# Mutating a minibinder against a thioredoxin-like protein

The target was a thioredoxin-like fold domain-containing protein from Eubacteriales.

Target sequence: MEKIKKLILVFCVSLLIGCNQSNEAGLVYGDNNAEIEVVNYTSFQCPDCYELHNKLNSSLKKYIESGEIKFIEKPIDIIRFEFDDLIYKYMTDEQSKDFDFLTKIYETQNEWIVFNNQNDVIEFFSLGHNENKDNISDLKKITNEKQRLELEEVPTMYINGQKIANTITVEEFESKIEEILNAN

Starting binder sequence: SEEEEEEELRRAFNAMMMAMLAAFMRAIDGSPNGSQRLDIDNTEEYEEFIEVLREMKREFLAELARRRQ

Co-folded model of the target and the binder:
């Protein structure tokens, strides 16, 4: 049984690594060569997604800046959250690479979710004048990932292919990261 | 100072709005693990609640204006 569990774990990790080519869909932060990949399927308008980001943002930023993780934020298209697509599609390339901008999206959630129209959101964030074609392409890929993974909820976060609980504490999150770093 | 008090009120109001939104979303389609389910379309209920939040924000801004007088 122990050998079978190890084989399943290696297979699952290999599938995640092998299925995602160098052009990972979503907002990518940190070092592409990092040993640890953290993936978050999310919604900018979702309050539980804000709570997870707010809890982890300083820790994520630390590991992103140290080059110890690659963090990938993957916005999901959710019908009731129409501003999610608007923000993602109009983010400039510079904004799409700026982790502090991602934090701003979540930190100001209560301000922009009550806006009456799309132009107010665009102006609030100073988004681009044109749709970001790379982000539009990525949104389609992320939708296919949602279907393939049979995602049932947001946020859904993985560390090296292992799903983590949204109730995870910062201490538990950092302990998981450090355990992986020390094992190698 | 008056600016520090106003900023504190804004932070408290924003925290309250976030807590209300989270409680509402958990009530209509949440899970006990702090997540929103993808297989439920509660667009009408969501939009009605957003209008409640809009009204609360209008009332809050009116109160701030009264305090400046």
């Amino acid at each position: 049984m122990e050998k079978i569990k190890k084989l399943i774990l290696v297979f699952c990790v290999s599938l995640l690594i092998g299925c995602n080519q160098s052009n990972e869909a979503g907002l990518v932060y940190g070092d592409n060569n990092a040993e640890i990949e953290v993936v978050n399927y999310t919604s900018f308008q979702c309050p539980d997604c804000y709570e997870l980001h707010n809890k982890l943002n300083s820790s994520l930023k630390k590991y992103i800046e140290s080059g110890e993780i690659k963090f990938i934020e993957k916005p999901i298209d959710i019908i009731r959250f129409e501003f999610d697509d608007l923000i993602y599609k109009y983010m400039t390339d510079e904004q799409s690479k700026d982790f502090d901008f991602l934090t701003k999206i979540y930190e100001t959630q209560n301000e922009w979710i009550v806006f009456n129209n799309q132009n107010d959101v665009i102006e609030f964030f100073s988004l681009g004048h044109n749709e970001n074609k790379d982000n539009i392409s990525d949104l389609k890929k992320i939708t296919n990932e949602k279907q393939r993974l049979e995602l049932e909820e947001v946020p859904t976060m993985y560390i090296n292919g292992q799903k983590i609980a949204n109730t995870i504490t910062v201490e538990e999150f950092e302990s998981k990261i450090e355990e992986i770093l020390n094992a190698n | 100072s008056e600016e520090e008090e106003e900023e504190e009120l804004r932070r408290a109001f924003n925290a309250m709005m976030m807590a209300m939104l989270a409680a509402f979303m958990r009530a209509i389609d949440g899970s006990p693990n702090g997540s929103q389910r993808l297989d439920i379309d509660n667009t009408e209920e969501y939009e009605e609640f957003i209008e409640v939040l809009r009204e609360m924000k209008r009332e809050f801004l009116a109160e701030l204006a009264r305090r400046r007088q």

Every structure and every verdict on binding here came from computation, not from experiment.

## The binder's loop

Mutating serine 35 to aspartate was expected to leave binding about the same, so the starting sequence remained the working design. Ser35 had hydrogen-bonded to the target's Glu153. Aspartate exchanged that bond for one to the target's Asn166, but placed a negative charge near the target's acidic Asp48 and Glu153. Elsewhere, the binder's Asn14 and Lys57 gained polar contacts with the target's Glu111, while binder residues Met25 and Gly34 lost contacts. The gains and costs may have cancelled.

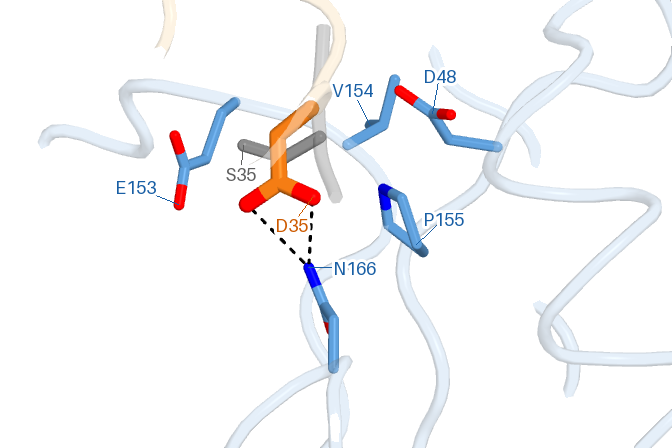
Serine 35 to aspartate, with the old side chain in gray, the new one in orange and target residues, including Asp48, Glu153 and Asn166, in blue. Each close-up shows one of several predicted models, with close polar atoms joined by dashes; the text counts only contacts that most of the models share.

Changing leucine 38 to methionine made little predicted difference and was not kept. Leu38 lay against the target's Ile78 and its stretch from Leu151 to Val154, pairing backbone to backbone with Glu152. Methionine preserved all of this and also reached the target's Ile76 and Lys146. Leucine probably filled the useful space already, and methionine's flexibility may have offset its longer reach.

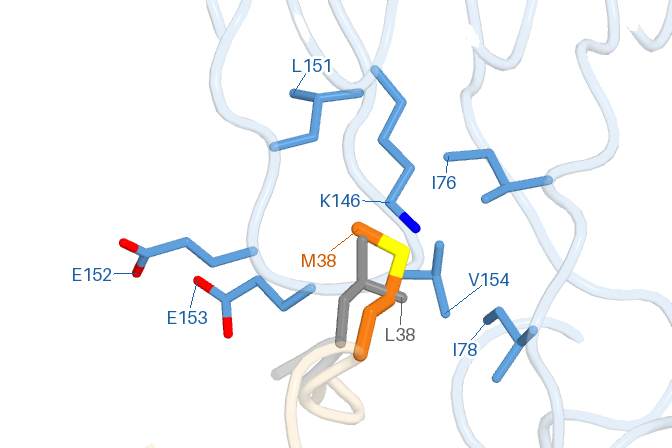
Leucine 38 to methionine, among the target's Ile76, Ile78, Lys146 and Leu151 to Val154.

## The helices near the target's Ile113

The mutation of leucine 21 to tyrosine was expected to help greatly, and this variant became the working design. In the binder's first helix, Leu21 had rested against the target's Pro47 and Ile113. Tyrosine kept those contacts, extended to the target's Gln109 and formed a hydrogen bond to the backbone of the target's Gln45.

An aromatic ring offers a broad surface to proline and isoleucine, and the hydroxyl at its tip can satisfy a backbone polar group. That combination probably explained the gain, although no variant separated the ring's contribution from the hydroxyl's.

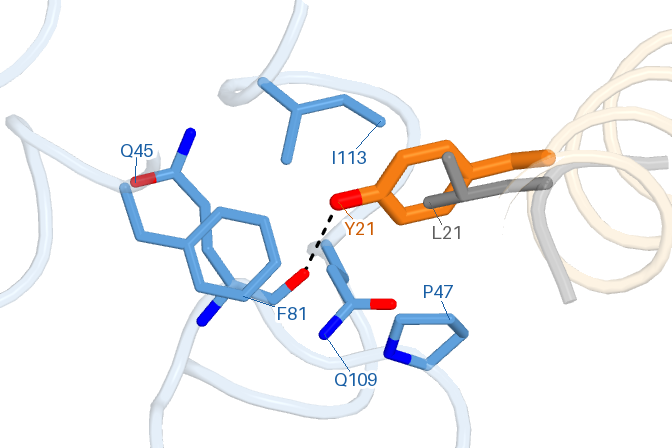
Leucine 21 to tyrosine, with the target's Gln45, Pro47, Phe81, Gln109 and Ile113.

In the second helix, changing isoleucine 50 to alanine was expected to hurt, so isoleucine stayed. Ile50 had only grazed the target's Ile113 and Val114, and alanine retained just the faint contact with Val114. The binder's Tyr46 also stopped leaning on the target's Arg80, although binder Leu38 gained contact with target Lys146. These small changes did not clearly explain the result. Isoleucine's bulk may have supported neighboring side chains at the interface.

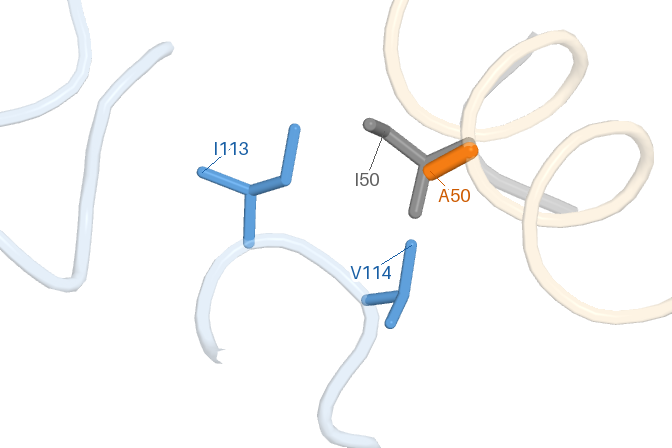
Isoleucine 50 to alanine, beside the target's Ile113 and Val114.

## The edges of the interface

The variant changing glycine 34 to alanine was predicted to be neutral and was set aside. This loop position hydrogen-bonded to the target's Asn166 through its backbone, which either residue could do. The binder's neighboring Asn33 gained contacts with that same asparagine, without evident benefit.

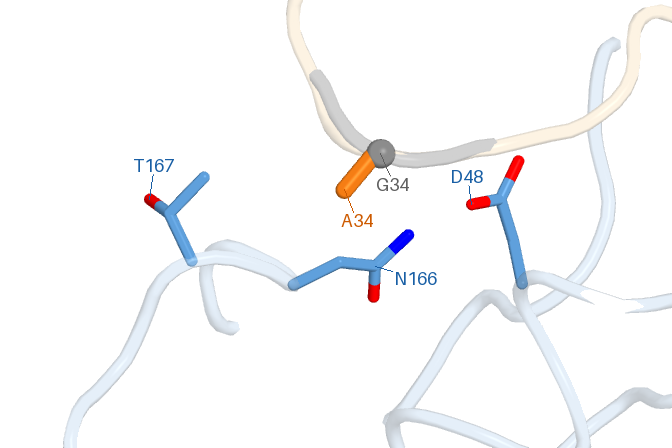
Glycine 34 to alanine, near the target's Asp48, Asn166 and Thr167.

Predicted binding held steady on mutating lysine 57 to leucine, and the working design kept lysine. From the second helix, Lys57 had brushed the target's Glu111 and Val114, whereas leucine brushed only Val114. A hydrophobic side chain generally pays off when it is buried, and this one seemed too peripheral.

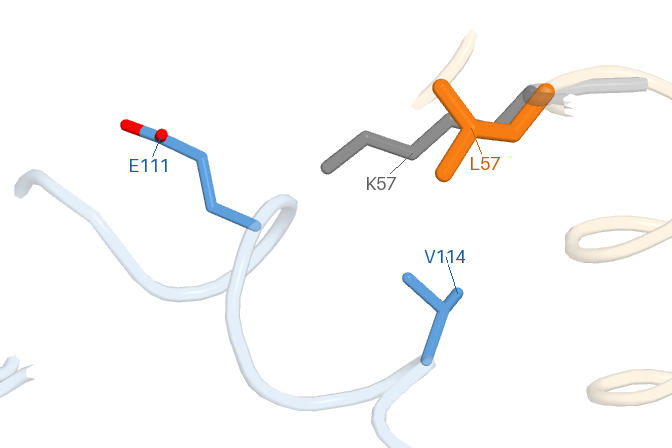
Lysine 57 to leucine, with the target's Glu111 and Val114.

Changing aspartate 39 to asparagine was expected neither to help nor to hurt, and it was not adopted. In the loop, Asp39 had made glancing contact with the target's Glu152, while asparagine had no lasting contact with the target. Removing the negative charge brought no gain, suggesting that any repulsion between the acids had been weak.

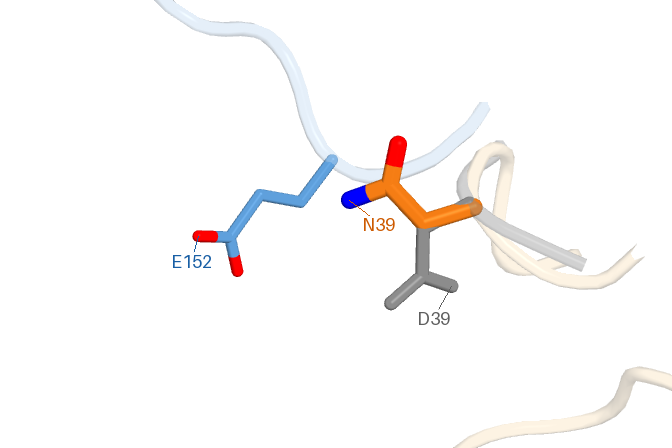
Aspartate 39 to asparagine, near the target's Glu152.

With arginine 11 to lysine, the prediction scarcely moved, so arginine remained. Neither side chain engaged the target consistently from this spot on the first helix, and the positive charge was conserved.

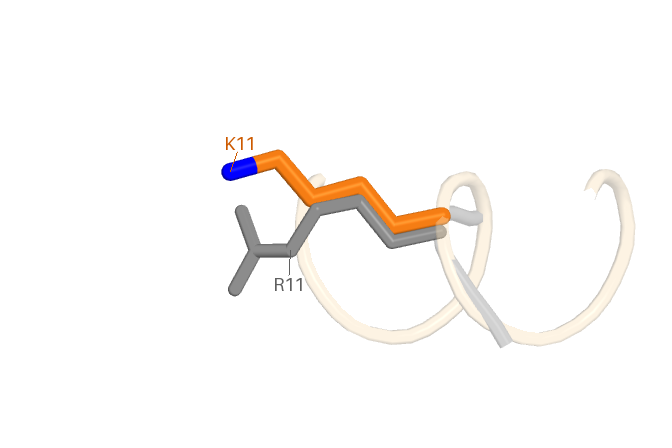
Arginine 11 to lysine, with no target residue near enough to be drawn.

## Polar contacts along the helices and loop

Mutating asparagine 14 to glutamine had no clear predicted effect and was not carried forward. In the first helix, Asn14 had both touched and hydrogen-bonded to the target's Asn110. With the longer glutamine, the only contact was a bond from the binder's backbone to that residue. The original side-chain contacts therefore appeared to contribute little.

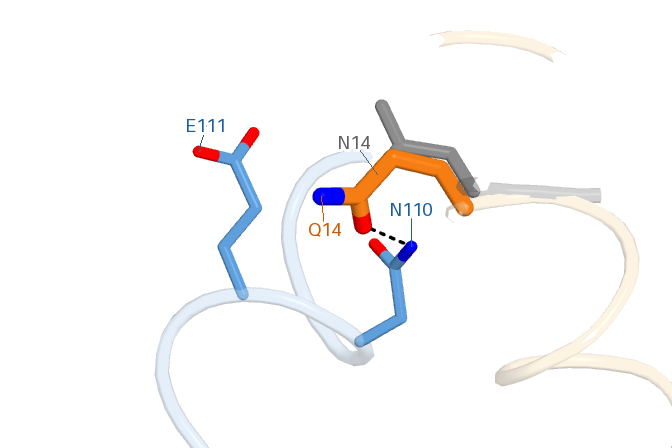
Asparagine 14 to glutamine, beside the target's Asn110 and Glu111.

The variant changing tyrosine 46 to leucine was expected to bind about as well as the working design, which stayed unchanged. Tyr46, in the second helix, had hydrogen-bonded to the target's Gln45 and nestled against its Arg80 and Phe81. Leucine lost the bond but kept the packing, and the binder's Ile50 settled against the target's Ile113. Hydrophobic bulk seemed sufficient here, perhaps aided by that adjustment.

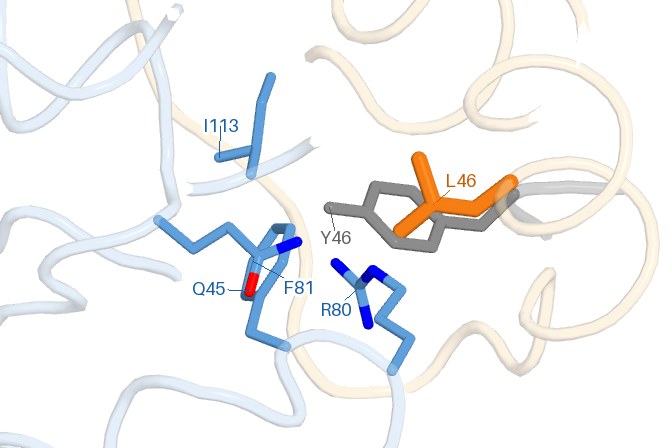
Tyrosine 46 to leucine, with the target's Gln45, Arg80, Phe81 and Ile113.

Back in the loop, asparagine 33 to arginine came out even in the predictions and was dropped. Asn33 had bonded through its backbone to the target's Asn166, whereas arginine lay against the target's Thr167. The new positive charge found no salt bridge, so the mutation apparently traded one modest contact for another.

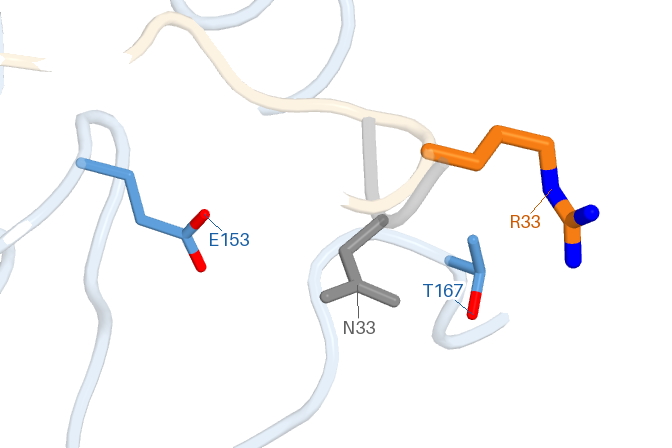
Asparagine 33 to arginine, near the target's Glu153 and Thr167.

Serine 35 to aspartate, now made in the working design containing Tyr21, was expected to hurt and was rejected. As before, aspartate replaced the bond to the target's Glu153 with one to its Asn166, and sat close to the like charges of target Asp48 and Glu153. The binder's Gly34 again lost its bond to target Asn166.

This time, binder Tyr21 also lost contact with target Gln109, and binder Gln36 switched its hydrogen bond from target Asp48 to Arg80. The binder's Ala22 and Leu38 gained packing, but the earlier gains at target Glu111 did not recur. Charge repulsion was plausibly a cost in both variants, with the surrounding adjustments compensating only in the first.

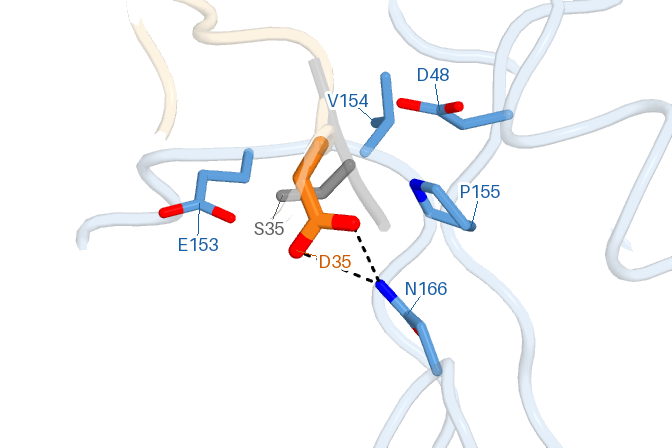
Serine 35 to aspartate, with the target's Asp48, Glu153, Val154, Pro155 and Asn166.

Changing methionine 18 to glutamine was expected to help, and Gln18 joined Tyr21 in the working design. In the first helix, Met18 had lain against the target's Tyr50 and Asn110. Glutamine kept that packing and added hydrogen bonds to the target's Gln109 and the backbone of its Asn110.

Glutamine is close to methionine in length but ends in an amide that can both donate and accept hydrogen bonds, which probably suited this polar patch better. Elsewhere, binder Ile50 gained packing against target Ile113, while binder Asn14 gave up its hydrogen bond to target Asn110.

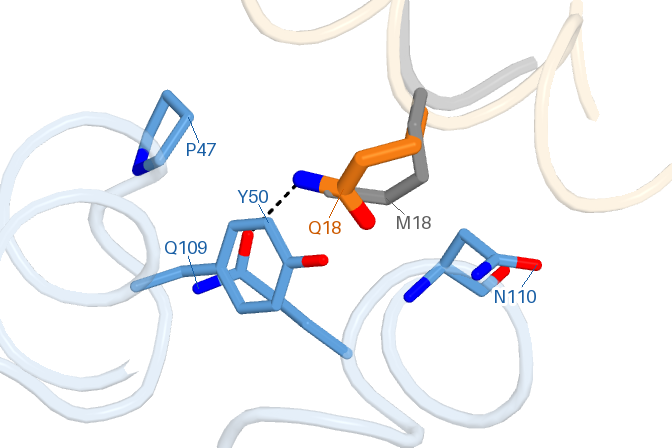
Methionine 18 to glutamine, among the target's Pro47, Tyr50, Gln109 and Asn110.

## Around the target's Arg80 and Glu51

No real change in binding was expected from aspartate 29 to threonine, and aspartate was retained. At the end of the first helix, Asp29 had formed a salt bridge with the target's Arg80, which threonine only skimmed. Salt bridges often yield little net benefit because both charges must shed water to pair, and that may have applied here.

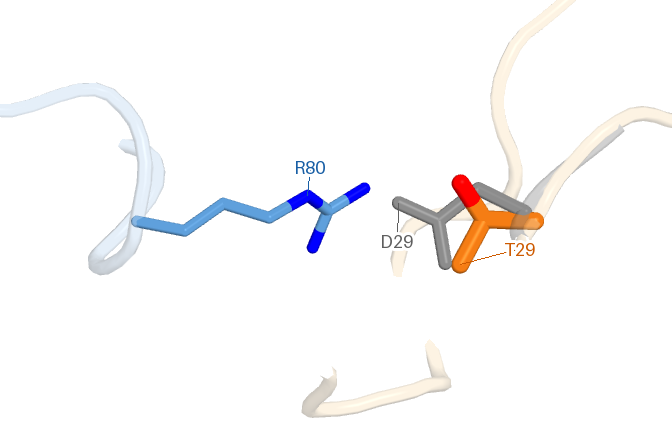
Aspartate 29 to threonine, beside the target's Arg80.

Mutating glycine 34 to lysine left predicted binding much as it was, so glycine stayed. Lysine kept the backbone bond to the target's Asn166, formed a salt bridge with its Glu51 and touched its Thr167. The binder's Asn33 also gained contacts with target Asn166. Since neither alanine nor lysine shifted the outcome, the side chain at this position seemed to matter little.

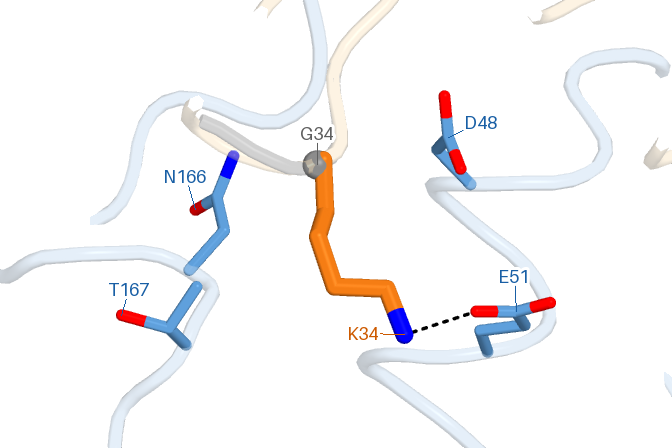
Glycine 34 to lysine, with the target's Asp48, Glu51, Asn166 and Thr167.

## The whole interface

The best design overall carried leucine 21 to tyrosine and methionine 18 to glutamine. Together they were expected to help greatly relative to the start, and the interface was modelled with confidence.

Final binder sequence: SEEEEEEELRRAFNAMMQAMYAAFMRAIDGSPNGSQRLDIDNTEEYEEFIEVLREMKREFLAELARRRQ

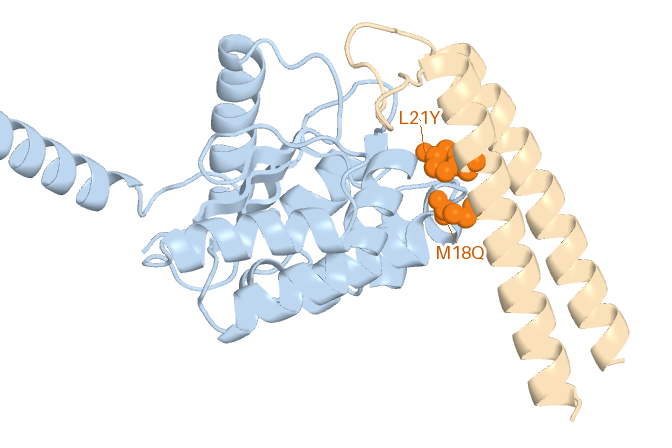
The final complex, with the target in pale blue, the binder in pale orange and the binder's Gln18 and Tyr21 side chains as orange spheres.

Above all, the predictions favored first-helix side chains that combined packing with hydrogen bonding. At binder position 21, that meant a tyrosine covering the target's Pro47 and Ile113 while reaching its Gln45 backbone. At position 18, it meant a glutamine amide facing the target's Gln109 and Asn110. Hydrophobic bulk was favored at binder position 50, while position 38 accepted leucine or methionine and position 46 tyrosine or leucine.

The modelled interface also rested on binder Arg26 pairing with target Asp48 and Glu51, on the backbones of binder Gln36 and Leu38 pairing with target Val154 and Glu152, and on binder Arg54 bonding to the target's Val114 to Asn116 stretch. No variant removed these contacts, so their worth remained untested.

The predictions argued against trimming binder position 50 to alanine, and against aspartate at position 35, which was neutral at best beside the target's acidic residues. They gave little reward for peripheral mutations or for extra contacts alone, and favored keeping the existing packing while adding polar groups that met the target's backbone.